Student: The target is NTF2-related export protein: MSDPLRAHIEIAATAADQFMNVYYNLHDTKREFLGRLYRDSSAILWNGNAYSGVKPFSEFIEKLPKSEHTVECYDAHPLPTADPNGAASLILNVSGTVQYKNEKSKRVFSQCFVLSMEGTSGTFYIWSDCFRFV

The starting antibody Fv, with heavy (HC) and light (LC) chains each numbered sequentially, is: VH: QVQLVQSGAEVKKPGASVKVSCKASGYTSTDYEINWMRQAPGQGLEWMGWIEIADGETTYADKFQGRVTFTLDTSISTAYMELSRLRSDDTAVYYCARAHVYRKAFEYWGQGTLVTVSS VL: DVVMTQSPLSLPVTLGQPASISCRSSQSPGYEFTLIYLHWYLQKPGQSPQLLIYLISNRFSGVPDRFSGSGSGTDFTLKISRVEAEDVGVYYCMQDRRGITTFGQGTKLEIK

Folding the sequences together gives this model.
Amino acid sequence: MSDPLRAHIEIAATAADQFMNVYYNLHDTKREFLGRLYRDSSAILWNGNAYSGVKPFSEFIEKLPKSEHTVECYDAHPLPTADPNGAASLILNVSGTVQYKNEKSKRVFSQCFVLSMEGTSGTFYIWSDCFRFV
Amino acid sequence: QVQLVQSGAEVKKPGASVKVSCKASGYTSTDYEINWMRQAPGQGLEWMGWIEIADGETTYADKFQGRVTFTLDTSISTAYMELSRLRSDDTAVYYCARAHVYRKAFEYWGQGTLVTVSS
Amino acid sequence: DVVMTQSPLSLPVTLGQPASISCRSSQSPGYEFTLIYLHWYLQKPGQSPQLLIYLISNRFSGVPDRFSGSGSGTDFTLKISRVEAEDVGVYYCMQDRRGITTFGQGTKLEIK
């Protein structure tokens, strides 16, 4: 495996592990800052409802009850790029449960992210987010 | 194997400039950056900045902004660091190191160049 | 600016015994997701530094498996399971954050 390709795979795997340490904790405990993980270009689908832009999505997500997510498993895979010097990208599939403060039962969820690095800066943003209760 | 070979030791007077070269061998890709560090006698490592091989973009540590310039000659696989308005406390061993733009780890280091600044 | 603080700064160790070096970043994770680039280097006496561990826990090529790295957030650790004579030198942690690199002060490992 060439060193550029190996580096791409390594950074994508590292990013997935570190993102999983951040996203749901931020959602559950510091939700007002969750929008900083997104960009206005992010493609967001939440239980079939599309959101365009960070502001509309943030307004929606802030109205949800206080939550506690428990991740049961996740898988990550680097996405191929046409340009070896292009931004690192990965797909990240998550399964788990969420408990809302105002509900007696947990809900099962599935969430798929596409994460993309801004250049070679090390900062990743959510290119795509698809969330669904199952 | 990748090897970084730096130019030889230099003795300079205060107020002068120094230009250190760093030549890479075994290098065939533009996915790398060259980082520059220095180490004063008996002291730790100090990062000075980096230059990206693909486009020549530079980042300088705040302490050196305005005194240091990094350049490349890609035709001979050589990076340069020039430090101006030298002072006695610029006496140090200067290192170059190569990092992949994604990993950022300094995988290969030059042998070091001693720069002595004295009256 | 990020400050990387190593502990201890001087580490005398008996041959064959374990050693542990701590590195702490002065900045908490922000609310944007920026990957933690944390690496460890060894500078043996009279030599250039050499990479040991990259991206927190990956051993660089040729590095013995007695070296391991771990950590998250602001706290990181390098461990040597059994110190050998060739491990003498100064150990540095290094963090890159948004293109700005910072070294720890160094930990001098000596055989006592």

Tutor: All structures and binding effects here are computed predictions, not measurements.

Student: HC Tyr102 rests against the target's Ala7, His8 and Ile11. Does HC Tyr102 to Phe enhance binding?

Tutor: No, predicted binding matches the reference, our best design so far. Phe keeps those contacts, so the hydroxyl seems dispensable.

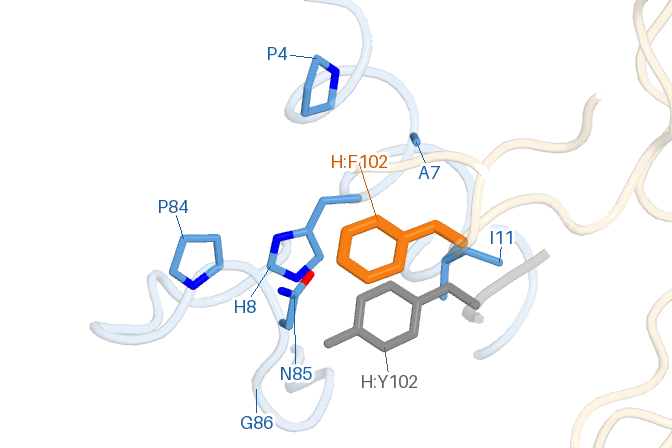
HC Tyr102 to Phe, old side chain gray and new orange, with target Ala7, His8 and Ile11 in blue. Throughout, dashed lines are the polar contacts of just the one model drawn; only those that persist from model to model count as bonds in the text.

Student: LC Tyr37 and LC Leu55 both touch target Ile11. With LC Tyr37 to Trp and LC Leu55 to His, would the binder be poorer?

Tutor: No, it is predicted to be about as good. Trp adds target Met117, Ser121 and Gly122, and His hydrogen-bonds to Thr14, but packing lost elsewhere may offset this.

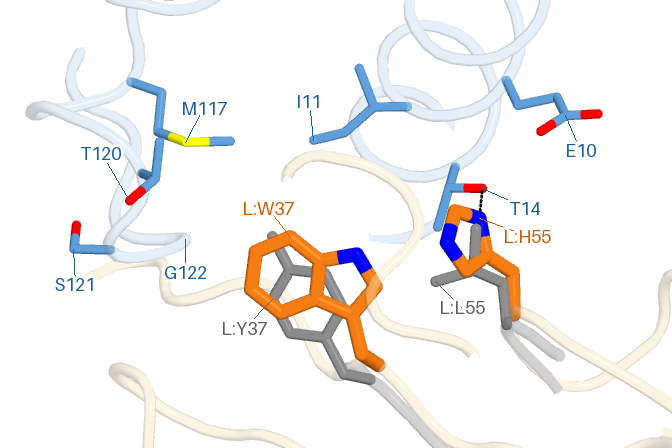
LC Tyr37 to Trp and LC Leu55 to His near target Ile11, Thr14 and Met117.

Student: Tell me if LC Tyr37 to Phe alone, beside target Ile11, compromises binding.

Tutor: No, modelled binding is intact. The ring trades Ile11 for target Gly122, apparently an even exchange.

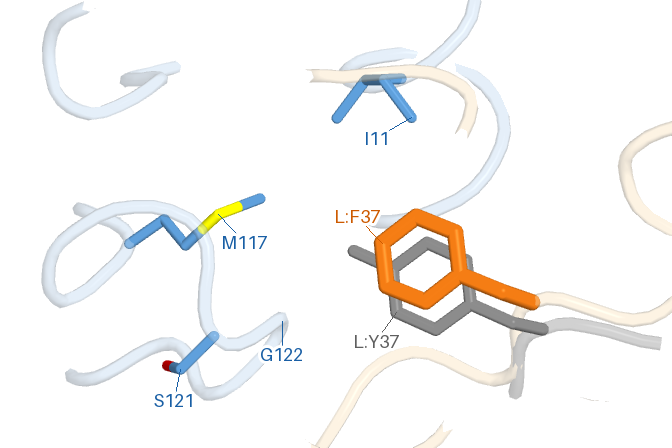
LC Tyr37 to Phe near target Ile11 and Gly122.

Student: LC Tyr31 contacts target Leu26, Lys30, Phe33 and Arg36. Does LC Tyr31 to His, with HC Tyr102 to Phe, make a stronger binder?

Tutor: No, it is expected to bind about as well. His retains only target Phe33, while HC Phe102 swaps Ile11 for Thr120. The broad packing of LC Tyr31 seems optional.

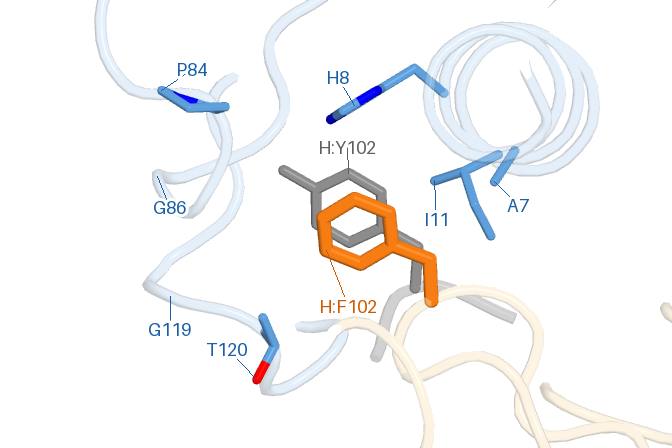
HC Tyr102 to Phe near target Ala7, His8 and Thr120.

Student: HC Asp31 touches target Pro4, and LC Leu35 nestles among target Ile11, Thr14, Ala15 and Gln18. Is a candidate with HC Asp31 to Asn and LC Leu35 to Arg worse than the reference?

Tutor: Yes, it is predicted to be far worse, with no reliable bound arrangement. Forcing a long, charged side chain against that largely nonpolar helix face is a plausible cause, though neither change is tested alone.

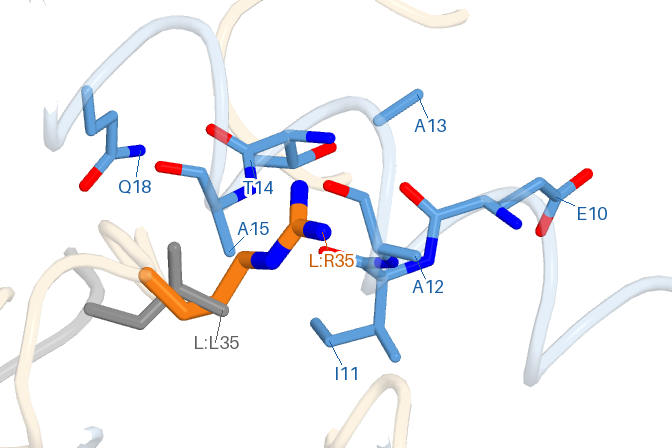
LC Leu35 to Arg, overlaid on the reference pose, near target Ile11, Thr14, Ala15 and Gln18.

Student: Would LC Leu55 to Ile, at its contact with target Ile11, help or hurt?

Tutor: Neither, really, in the prediction. Ile only grazes target Ile11, Thr14 and Gln18, suggesting that close packing here adds little.

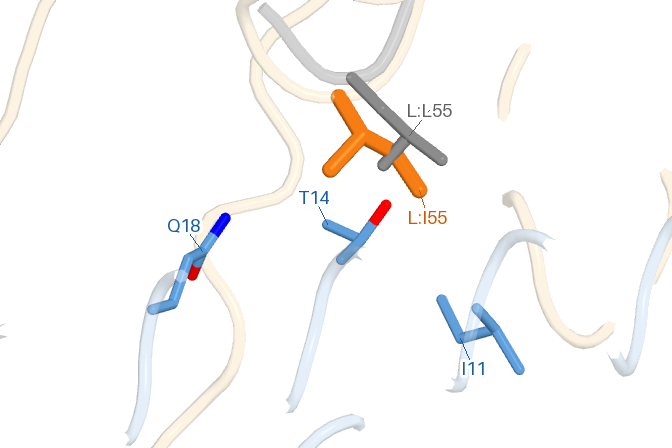
LC Leu55 to Ile near target Ile11, Thr14 and Gln18.

Student: LC Ile36 touches target Gln18, and LC Tyr31 covers the patch around target Arg36. Do LC Tyr31 to Glu and LC Ile36 to Val enhance binding?

Tutor: No, predicted binding is essentially unaltered. Val keeps a backbone hydrogen bond to Gln18. Salt bridges from the new Glu to Arg36 and from LC Glu32 to target Arg39 may compensate for lost packing.

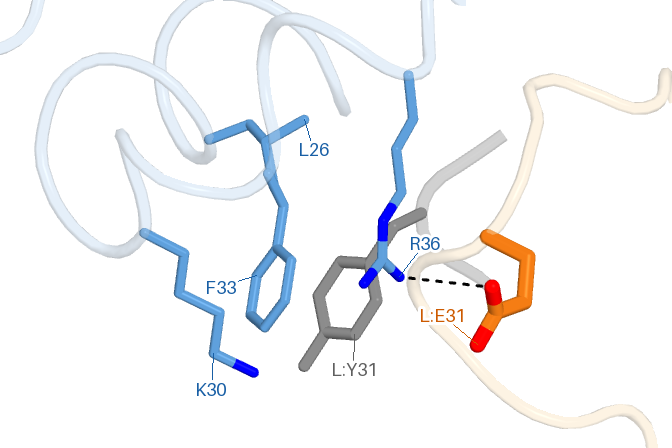
LC Tyr31 to Glu near target Lys30, Phe33 and Arg36.

Student: HC Tyr32 hydrogen-bonds to target Asp3. Suppose HC Tyr32 to Glu accompanies HC Tyr102 to Phe. Is the binder poorer?

Tutor: No, it is modelled as about equal. Phe again reaches target Thr120. Glu loses the bond and puts a like charge near Asp3, so that contact appears forgiving.

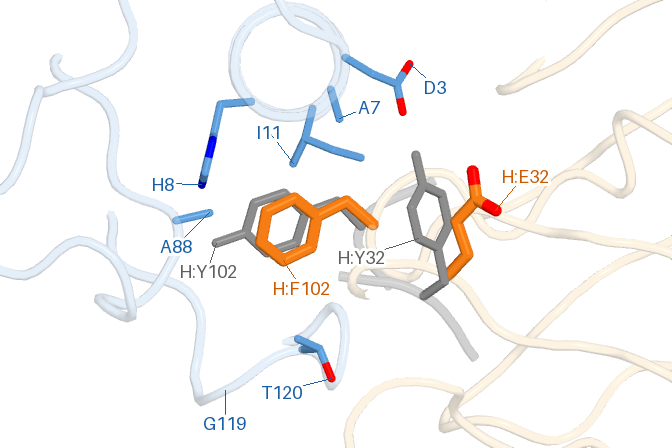
HC Tyr32 to Glu and HC Tyr102 to Phe near target Asp3, Ala7 and His8.

Student: HC Glu52 has no stable contact, while LC Tyr37 leans on target Ile11. Tell me if HC Glu52 to Arg with LC Tyr37 to Arg compromises binding.

Tutor: It doesn't; it greatly strengthens predicted binding, and this candidate becomes the reference. LC Arg37 keeps Ile11 and hydrogen-bonds to the target backbone at Thr120 and Ser121, while LC Arg98 gains a backbone bond to Ser121. HC Arg52 only brushes Thr120. Arginine's reach and hydrogen-bond donors probably suit this loop, but the gain belongs to the pair.

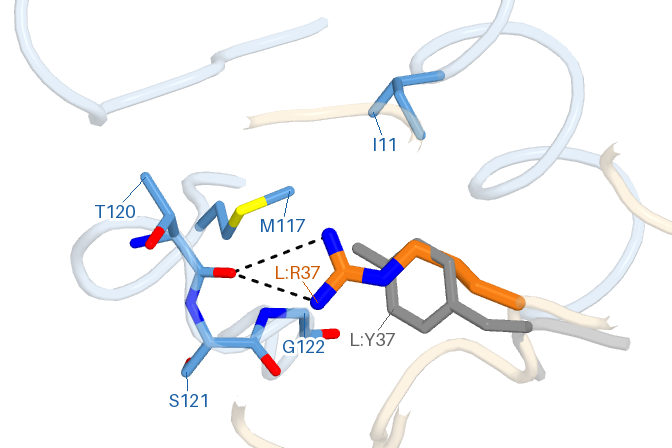
LC Tyr37 to Arg near target Ile11, Thr120 and Ser121.

Student: LC Leu35 now sits between the target helix and target Gly122 and Phe124. Does LC Leu35 to Ile give a stronger binder?

Tutor: Yes, stronger by prediction, and the change is kept. Ile loses target Thr14 but retains its other packing and the backbone bond to Gly122. Its branching may fit better, though the contacts don't explain the gain.

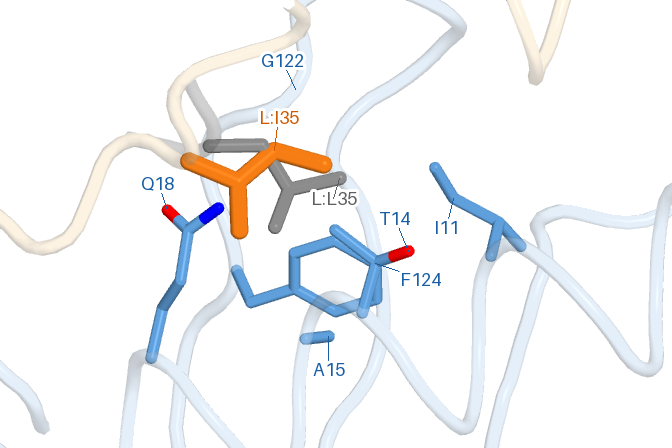
LC Leu35 to Ile near target Ile11, Ala15, Gly122 and Phe124.

Student: LC Tyr31 now also hydrogen-bonds to target Lys30, and LC Arg37 holds the loop backbone. Is LC Tyr31 to Glu with LC Arg37 to Lys worse than the reference?

Tutor: Yes, computed binding is worse. Glu scarcely reaches target Arg36, Lys loses the loop hydrogen bonds, and the LC Arg98 bond disappears too. Since this Glu is tolerated in an earlier candidate, the shorter Lys is the likelier cause.

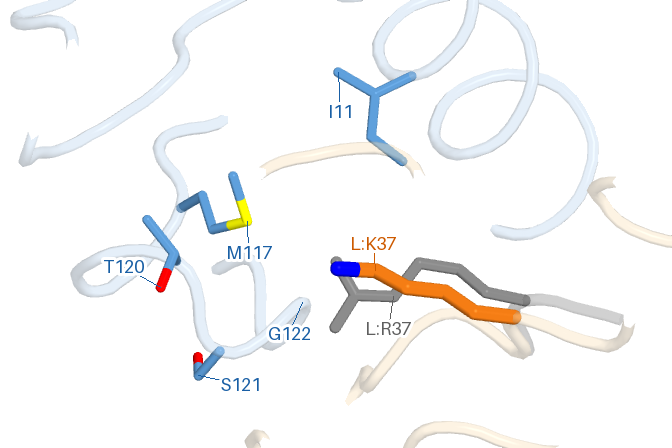
LC Arg37 to Lys near target Ile11, Thr120 and Ser121.

Student: LC Leu55 now lies against target Glu10. Would LC Leu55 to Asn help or hurt?

Tutor: It is predicted to hurt. Asn hydrogen-bonds to target Thr14, as the tolerated His does, so polarity alone is no explanation. Shifts elsewhere may matter: LC Ile35 loses target Gln18, and LC Arg37 loses Ile11.

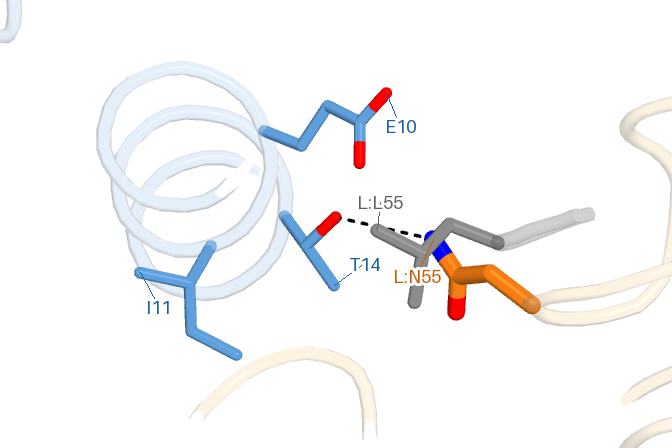
LC Leu55 to Asn near target Glu10, Ile11 and Thr14.

Student: HC Arg52 now hydrogen-bonds to target Thr120, and HC Arg103 forms salt bridges with target Asp3 and Glu10. Do HC Arg52 to Asn and HC Arg103 to His enhance binding?

Tutor: No, expected binding is about the same, so the reference stays. Asn makes no lasting contact. His hydrogen-bonds to target Glu10 and the Ala7 backbone and touches Ile11, perhaps replacing what the salt bridges provide.

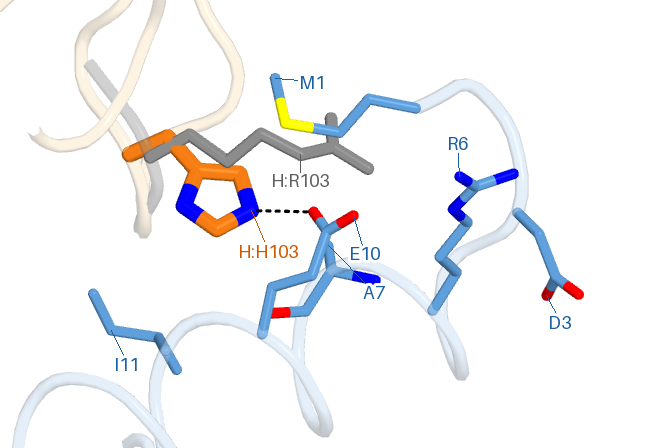
HC Arg103 to His near target Asp3, Ala7, Glu10 and Ile11.

Student: HC Tyr102 now touches target Ala88 as well as the helix, and hydrogen-bonds to the Gly86 backbone. LC Arg98 bonds to target Ser121. With HC Tyr102 to Leu and LC Arg98 to Ala, would the binder be poorer?

Tutor: No, it is predicted to be better, and both changes enter the reference. Leu keeps the helix contacts and trades Gly86 and Ala88 for target Ala87 and Met117, possibly a better nonpolar fit. Ala preserves the Ser121 bond, which uses only backbone. Either change could be responsible.

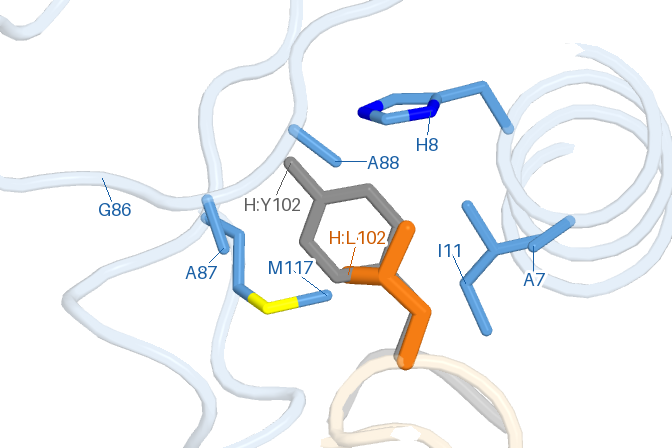
HC Tyr102 to Leu near target His8, Ile11, Ala87 and Met117.

Student: LC Phe33 contacts target Gln18, Phe19, Val22 and Phe124, while framework residue LC Tyr54 hydrogen-bonds to target Glu10. Tell me if LC Phe33 to Met with LC Tyr54 to Ile compromises binding.

Tutor: Yes, predicted binding is compromised. Met keeps a backbone bond to Phe124 but exchanges Val22 for target Ala15, and Ile loses Glu10 entirely. Either missing aromatic side chain could account for it.

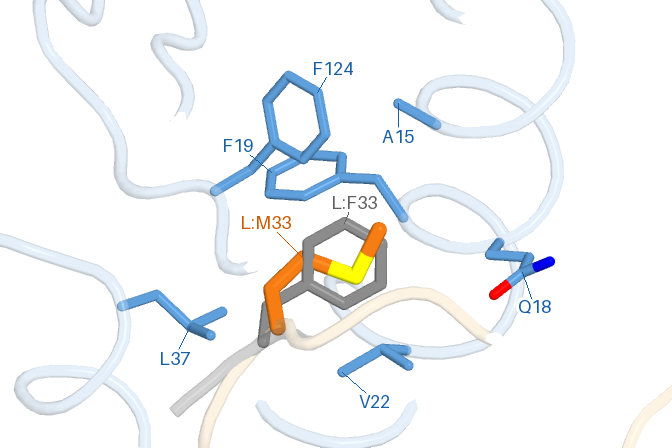
LC Phe33 to Met near target Phe19, Val22 and Phe124.

Student: Which candidate is best overall?

Tutor: The one combining HC Glu52 to Arg, HC Tyr102 to Leu, LC Leu35 to Ile, LC Tyr37 to Arg and LC Arg98 to Ala. It is predicted to bind far better than the start, with a confidently modelled interface.

Its sequence is: VH: QVQLVQSGAEVKKPGASVKVSCKASGYTSTDYEINWMRQAPGQGLEWMGWIRIADGETTYADKFQGRVTFTLDTSISTAYMELSRLRSDDTAVYYCARAHVLRKAFEYWGQGTLVTVSS VL: DVVMTQSPLSLPVTLGQPASISCRSSQSPGYEFTIIRLHWYLQKPGQSPQLLIYLISNRFSGVPDRFSGSGSGTDFTLKISRVEAEDVGVYYCMQDRAGITTFGQGTKLEIK

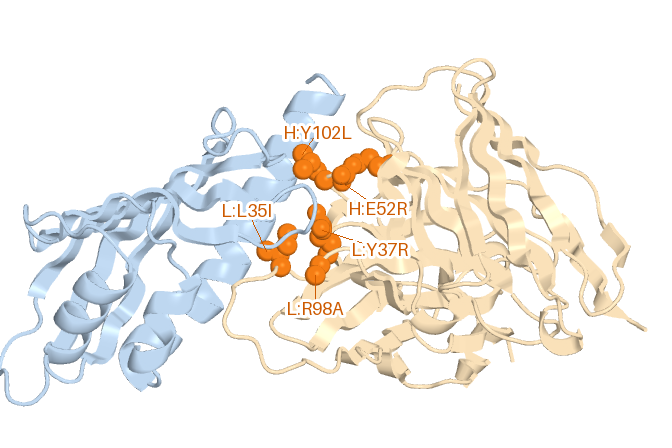
The final complex, target pale blue and binder pale orange, with changed side chains as orange spheres.

Student: What does this target want from a binder?

Tutor: The predictions favor nonpolar side chains along the target helix around Ile11: Ile at LC 35 and Leu at HC 102, the latter alongside Ala at LC 98. They also favor hydrogen bonds to the target backbone from Thr120 to Phe124, made by the LC backbone and by Arg at LC 37, which arrives paired with Arg at HC 52.

They support keeping LC Phe33 against target Phe19 and Phe124, and LC Tyr54 on target Glu10, while HC 32 and HC 103 look more permissive. They disfavor Asn at LC 55 and, judging only from paired changes, Arg at LC 35 and Lys at LC 37.